Engineer: The target is a DUF1484 family protein from Cupriavidus.

Target sequence: MDKATTHGRLLAARKHQDLVAELAHLAADGTRMNRKHVRRLAGELHGVGERIRETTVDGCAELLGVSAGLGTMLAVLQQRGDASVEDDGLHCLLAALKDKLDRAVNSVQEMF

Starting minibinder: RRKEIIRSLKEIFQQLARRFKRSFQRRLAEERDAAEDDDDDDADDAAEALGAGLLFPLELFMSIFRDVMEELDELLDA

This is the structural model for those sequences.
Amino acid sequence: MDKATTHGRLLAARKHQDLVAELAHLAADGTRMNRKHVRRLAGELHGVGERIRETTVDGCAELLGVSAGLGTMLAVLQQRGDASVEDDGLHCLLAALKDKLDRAVNSVQEMF
Amino acid sequence: RRKEIIRSLKEIFQQLARRFKRSFQRRLAEERDAAEDDDDDDADDAAEALGAGLLFPLELFMSIFRDVMEELDELLDA
């Protein structure tokens, strides 16, 4: 598991949650009247971060479904391909597109 | 024949991009409407944070769609 690009660039939603939690802890050291309000705000912002993560995961799952559809098309082309160069070229292009899509989706998943 | 398939794929990804954009915008509108009804300052702050937070994953998905459509355009020009 080498997540160097994810680790070094930012996990936006997780970093958002971490910063909110840290602000809540810092405010707890402040005035007593403000601690309760900041704690509630931090809790709500934490929930926002979880919903952002869930929304992103759902979008990635949808794109992976599209990728599976491309995989089915590739399998059909491979089974039904006559010896034509055009069919081999199309299979190659769709495989490269699927690989690019899979890599992009995986990169998004690793940010969340 | 190849170009027709590539154009069809481009159209599919354009439709996906529009659907993702509408889905994220709808979710933002639903949260904003709920916060306006609640006169609670904490709820308003949470709705703003959700809106700002959802823009980042939407931009990531739109970037994916742009990259895919650029690749398909290059294939059509070849």

Analyst: All structures here are computed, so every effect on binding is a prediction rather than a measurement.

Engineer: The first trial is L16M+D42E+F61A. In the binder, Leu16 grazes the target's Glu62 and Val66, Asp42 hydrogen-bonds to its His37 and pairs with its Arg40, and Phe61 lies against its Thr56, Gly59, Cys60 and Leu63. What happens?

Analyst: It is far inferior by the score, with no reliable placement on the target. Losing the buried ring is a plausible cause, but the edits are not separated. The starting design remains the parent.

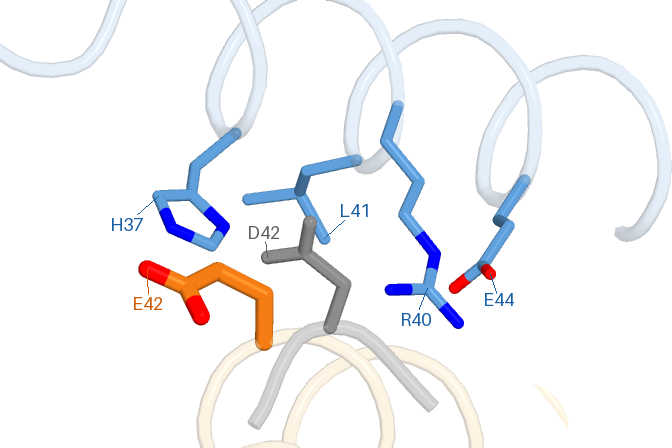
D42E beside the target's His37, Arg40, Leu41 and Glu44, with the old side chain gray, the new one orange and target residues blue. Each close-up shows one of several predicted models, with close polar atoms joined by dashes; the description keeps to bonds found in a majority of the models.

Engineer: What about D40W? The binder's loop residue Asp40 forms a salt bridge with the target's Arg40 and sits near its Glu44.

Analyst: The predicted effect is positive, and this becomes the parent. Trp40 only brushes Glu44, so relief of repulsion between the acids may outweigh the lost bridge.

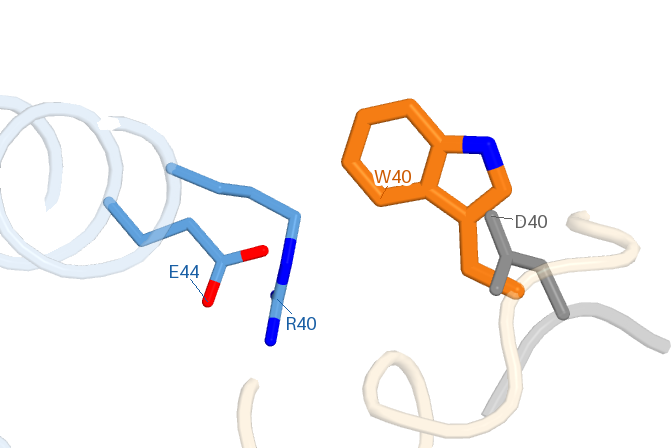
D40W with the target's Arg40 and Glu44.

Engineer: Next is R2L+F20Y+L50I. The binder's Arg2 pairs with the target's Glu86 and Asp87, Phe20 rests on its Gly59, Glu62 and Leu63, and Leu50 skims its Arg51 and Ile52.

Analyst: This is predicted to weaken binding greatly, leaving the docking uncertain. The lost salt bridges or a poorly accommodated hydroxyl at position 20 could be responsible.

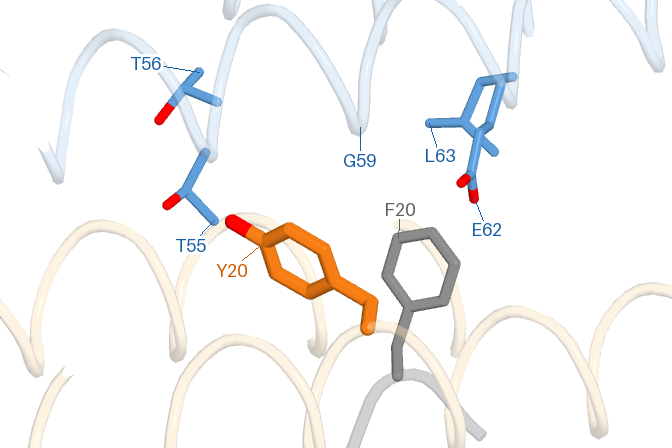
F20Y near the target's Gly59, Glu62 and Leu63.

Engineer: And D45N+A46G+L60F? In the binder's second helix, Asp45 and Ala46 have no steady partner, while Leu60 meets the target's Val108 and Met111.

Analyst: The predicted effect is strongly negative, and no trustworthy complex emerges. Glycine may loosen the helix, or phenylalanine may crowd the space leucine fills.

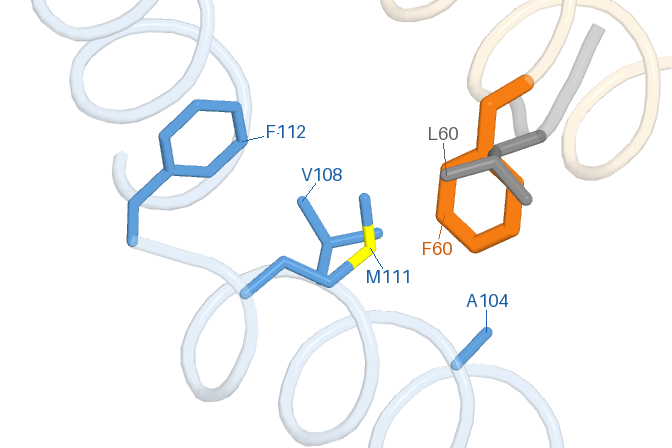
L60F with the target's Ala104, Val108, Met111 and Phe112.

Engineer: How does A46L+F56E fare? The binder's Ala46 makes no lasting contact, and Phe56 leans on the target's Met111 and Phe112.

Analyst: It is far inferior by the score, without a dependable binding mode. A charge facing that nonpolar patch may be costly, though this pair cannot assign blame.

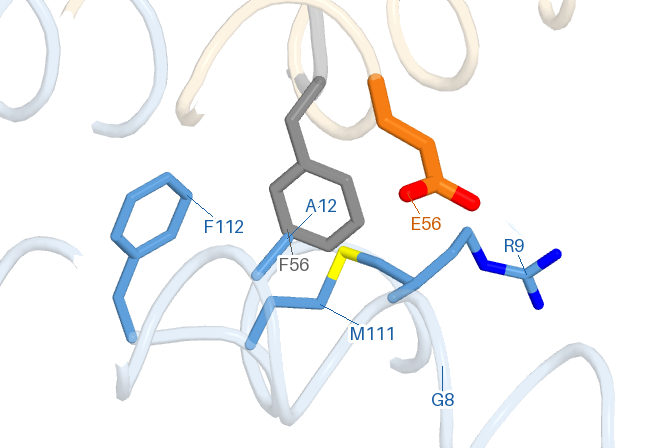
F56E near the target's Arg9, Met111 and Phe112.

Engineer: Take F61N alone. The binder's Phe61 covers the target's Thr56, Gly59, Cys60, Leu63 and Val108.

Analyst: That is predicted to weaken binding sharply, and the binder finds no convincing position. A small polar amide probably cannot fill this largely nonpolar hollow as a ring does.

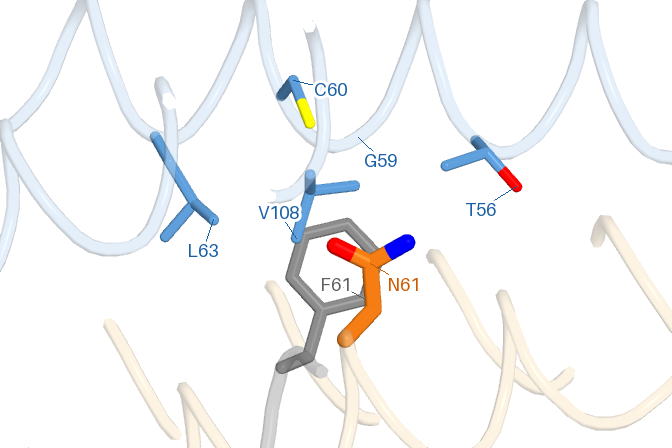
F61N among the target's Thr56, Gly59, Cys60, Leu63 and Val108.

Engineer: And F56E alone, replacing the binder ring that touches the target's Met111 and Phe112?

Analyst: The predicted effect is heavily negative, with the placement again unresolved. This edit suffices without A46L, suggesting that this parent depends on the ring's contacts.

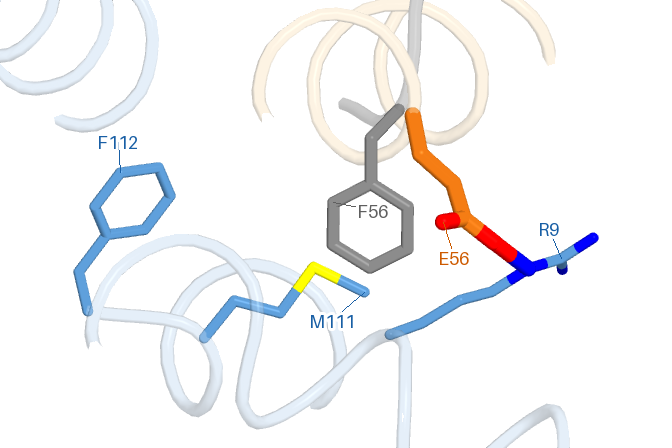
F56E with the target's Arg9, Met111 and Phe112.

Engineer: Now A49L+V68I+E71D, all in the binder's second helix. Ala49 touches the target's Lys15, Val68 its Leu97, and Glu71 both its Leu97 and, through a salt bridge, its Lys100.

Analyst: This is superior by the score, and all three carry forward. Leu49 adds the target's Val48, Ile68 adds Lys100, and Asp71 keeps the bridge. The binder's first helix also gains contact with the target's Leu93 and Leu97. Fuller nonpolar packing probably helps.

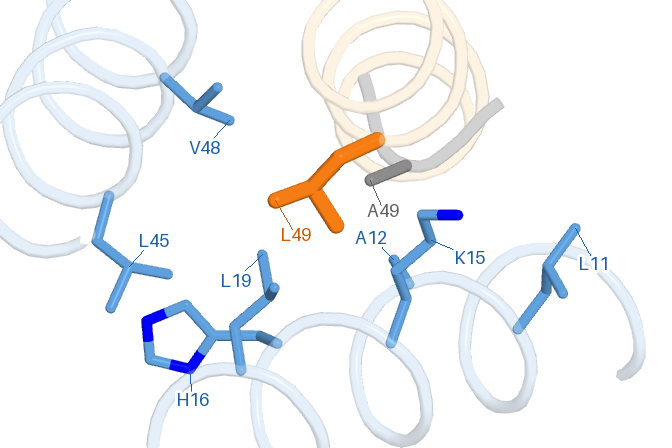
A49L near the target's Lys15, Leu19 and Val48.

Engineer: What of D45A+L60M+F61N? The binder's Asp45 grazes the target's Lys15, Leu60 meets its Val108 and Met111, and Phe61 fills the hollow by its Cys60 and Leu63.

Analyst: It is far inferior by the score and yields no credible docking. F61N did the same alone, so little can be inferred about its companions.

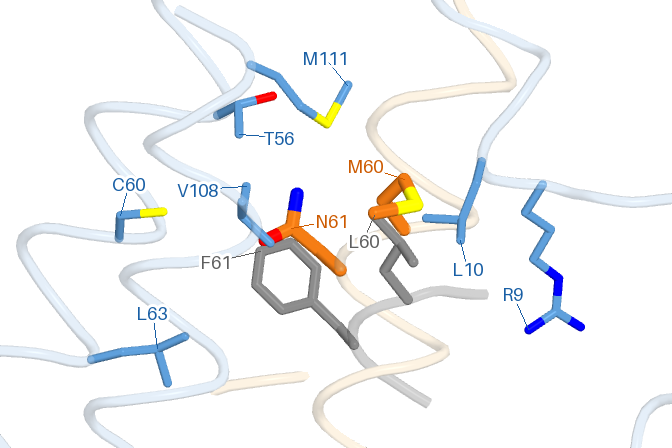
F61N and L60M near the target's Thr56, Cys60, Leu63, Val108 and Met111.

Engineer: Consider F20H+A43G. The binder's Phe20 lies across the target's Gly59, Glu62 and Leu63, and Ala43 just reaches its Glu44.

Analyst: The pair is predicted to weaken binding severely, and the arrangement is uncertain. Like tyrosine, histidine may be too polar here, but glycine could also destabilize the helix.

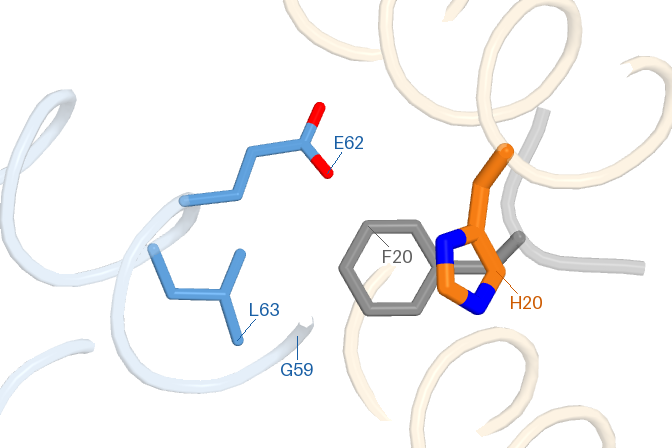
F20H with the target's Gly59, Glu62 and Leu63.

Engineer: What does F56E do in the current parent, where the binder's Phe56 touches the target's Arg9, Met111 and Phe112?

Analyst: The predicted effect is strongly negative. Glu56 finds no steady partner, and the binder's Leu9 and Phe13 lose the target's Leu97. Apparently nothing compensates for the missing ring.

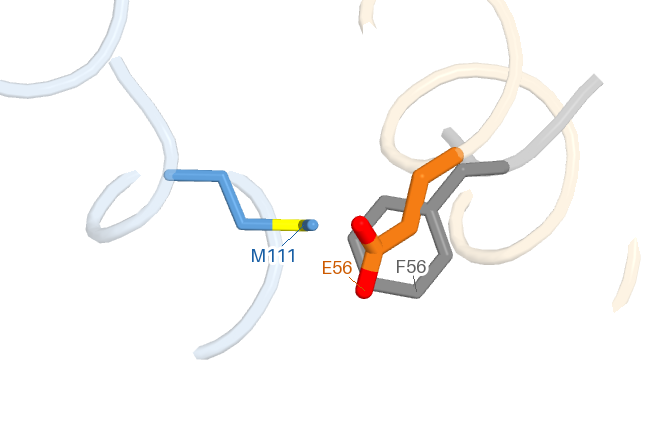
F56E near the target's Met111, with the old binder laid onto the new pose.

Engineer: Next comes S23R+L50A+L75I. The binder's Ser23 has no stable contact, Leu50 rests on the target's Arg51, and Leu75 brushes its Leu93.

Analyst: These are predicted to strengthen binding and join the parent. Arg23 forms a salt bridge with the target's Glu62, Ala50 meets its Val48, and Ile75 sits more firmly on Leu93. The added charge pair may help, though no edit is isolated.

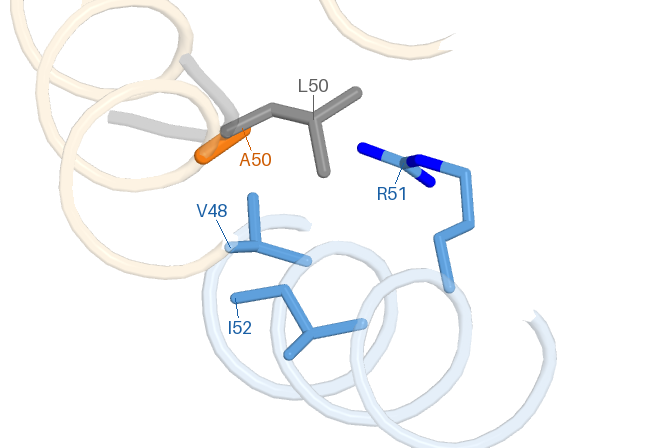
L50A with the target's Val48, Arg51 and Ile52.

Engineer: And L9A+L60M+A78M? The binder's Leu9 skims the target's Leu70, Leu94 and Leu97, Leu60 contacts its Thr5, Val108 and Met111, and terminal Ala78 has no steady partner.

Analyst: This is inferior by the score. Ala9 and Met78 make no lasting contact, while Met60 keeps Val108 and Met111 but loses Thr5. Thinner packing may explain the decline.

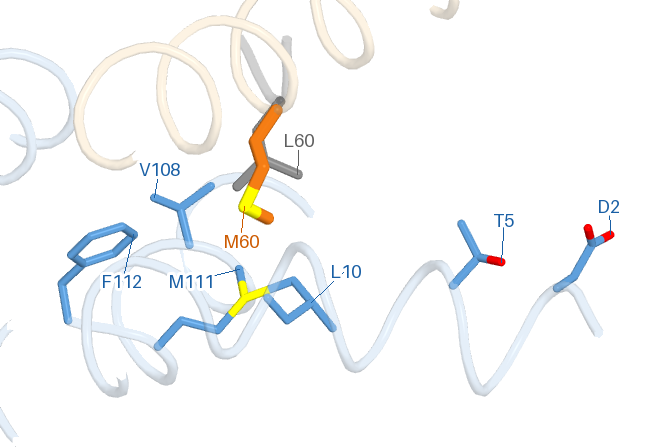
L60M near the target's Thr5, Val108 and Met111.

Engineer: How about A46L+P57A? The binder's Ala46 lightly touches the target's Val48, and Pro57 sits against its Thr56 and Phe112.

Analyst: The predicted effect is positive, giving a new parent. Leu46 reaches the target's Leu19, Leu41, Glu44 and Leu45, while Ala57 keeps Phe112. Leucine plausibly fills a mostly hydrophobic gap, and removing proline may steady the helix.

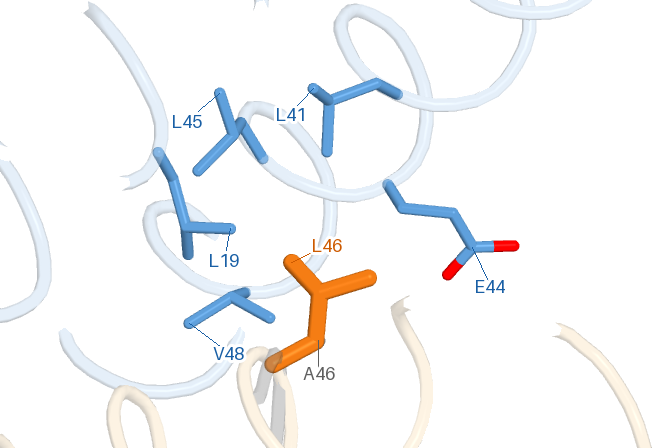
A46L among the target's Leu19, Leu41, Glu44, Leu45 and Val48.

Engineer: Then L9A+L16A, in the binder's first helix. Leu9 grazes the target's Leu70, Leu94 and Leu97, and Leu16 presses against its Glu62 and Val66.

Analyst: That is predicted to weaken binding greatly. Ala9 loses touch, Ala16 only brushes Val66, and the binder's Ile68 loses the target's Leu97 and Leu101. These leucines may support the binder's own helix packing as well as the interface.

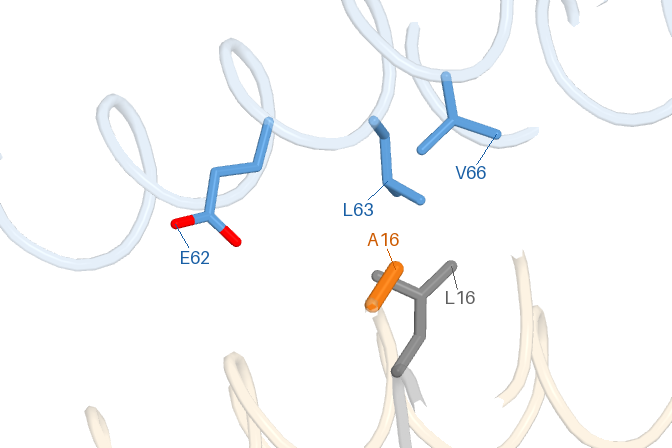
L16A with the target's Glu62, Leu63 and Val66.

Engineer: What about F56E on this parent? The binder's Phe56 now contacts the target's Thr5, Arg9, Met111 and Phe112.

Analyst: It is about level by the score, and the parent stays. Glu56 forms a salt bridge with Arg9, which may offset the lost nonpolar contacts. The accumulated edits may also make the ring less necessary.

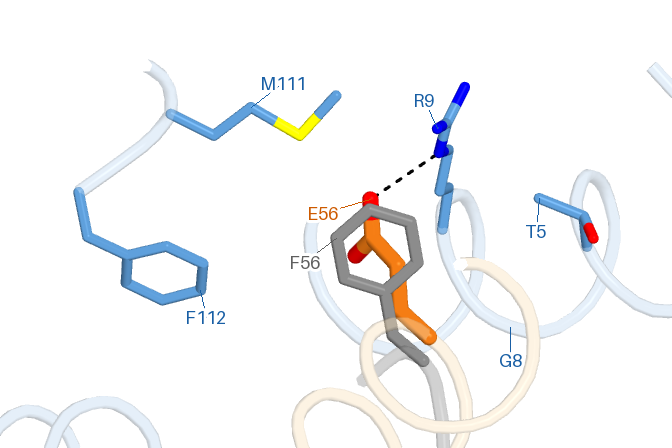
F56E near the target's Thr5, Arg9, Met111 and Phe112.

Engineer: Now R19E+L49Y+F61Y. The binder's Arg19 pairs with the target's Glu62, Leu49 touches its Ala12, Lys15, His16, Leu19 and Val48, and Phe61 occupies the hollow between its Thr56, Leu63 and Val108.

Analyst: This is superior by the score and is kept. Glu19 has no steady partner. Tyr49 gives up Ala12 but reaches the target's Leu45 and Ile52. Tyr61 retains most of its packing and hydrogen-bonds to the backbone of the target's Thr56 and Cys60. The tyrosines may together outweigh the lost bridge.

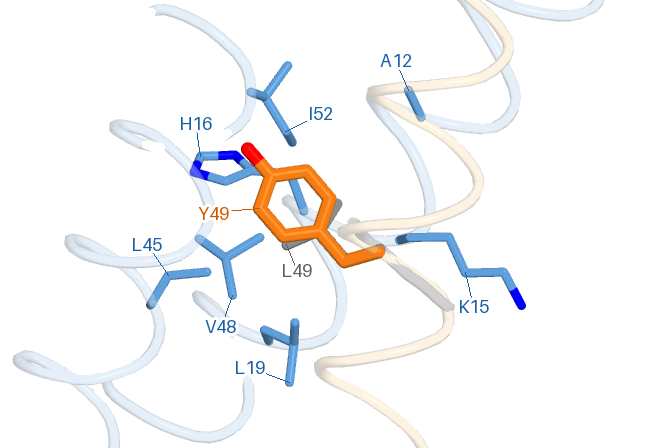
L49Y near the target's Lys15, His16, Leu19, Leu45, Val48 and Ile52.

Engineer: Which design is best overall?

Analyst: That last one, which is far superior to the start by the score and has a confidently predicted interface. It carries R19E+S23R+D40W+A46L+A49Y+L50A+P57A+F61Y+V68I+E71D+L75I.

Final sequence: RRKEIIRSLKEIFQQLAREFKRRFQRRLAEERDAAEDDDWDDADDLAEYAGAGLLFALELYMSIFRDIMEDLDEILDA

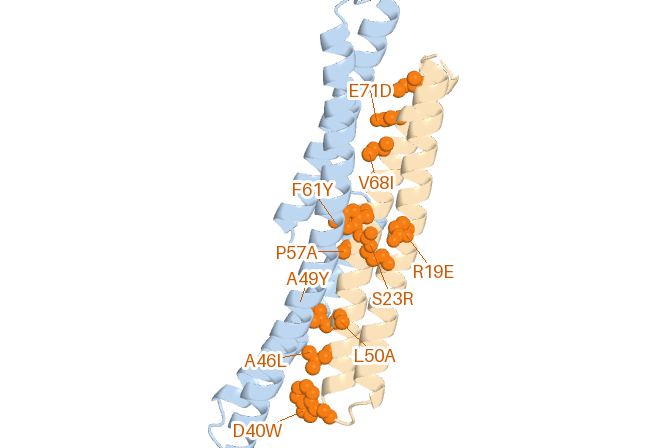
The final complex, with the target pale blue, the binder pale orange and side chains that differ from the start as orange spheres.

Engineer: What does this target want from a binder?

Analyst: The predictions favor a broad hydrophobic face edged with salt bridges. Binder position 61 suits an aromatic ring, with tyrosine able to bond to the target's backbone. The best design keeps phenylalanine at 20, over the target's Gly59 and Leu63, and at 56, by its Met111 and Phe112. Bulky residues at binder positions 46 and 49 cover the patch around the target's Leu19 and Leu45, while leucine at 60 and isoleucines at 68 and 75 extend the nonpolar contact.

At the edges, the predictions favor the binder's Arg23 facing the target's Glu62, Asp71 facing its Lys100, and tryptophan over aspartate near its Glu44. They disfavor a small polar residue at binder position 61, and glutamate at 56 is at best neutral. Shrinking the binder's Leu9 and Leu16, making position 20 more polar and adding helical glycines also look risky, though that evidence comes only from combined edits.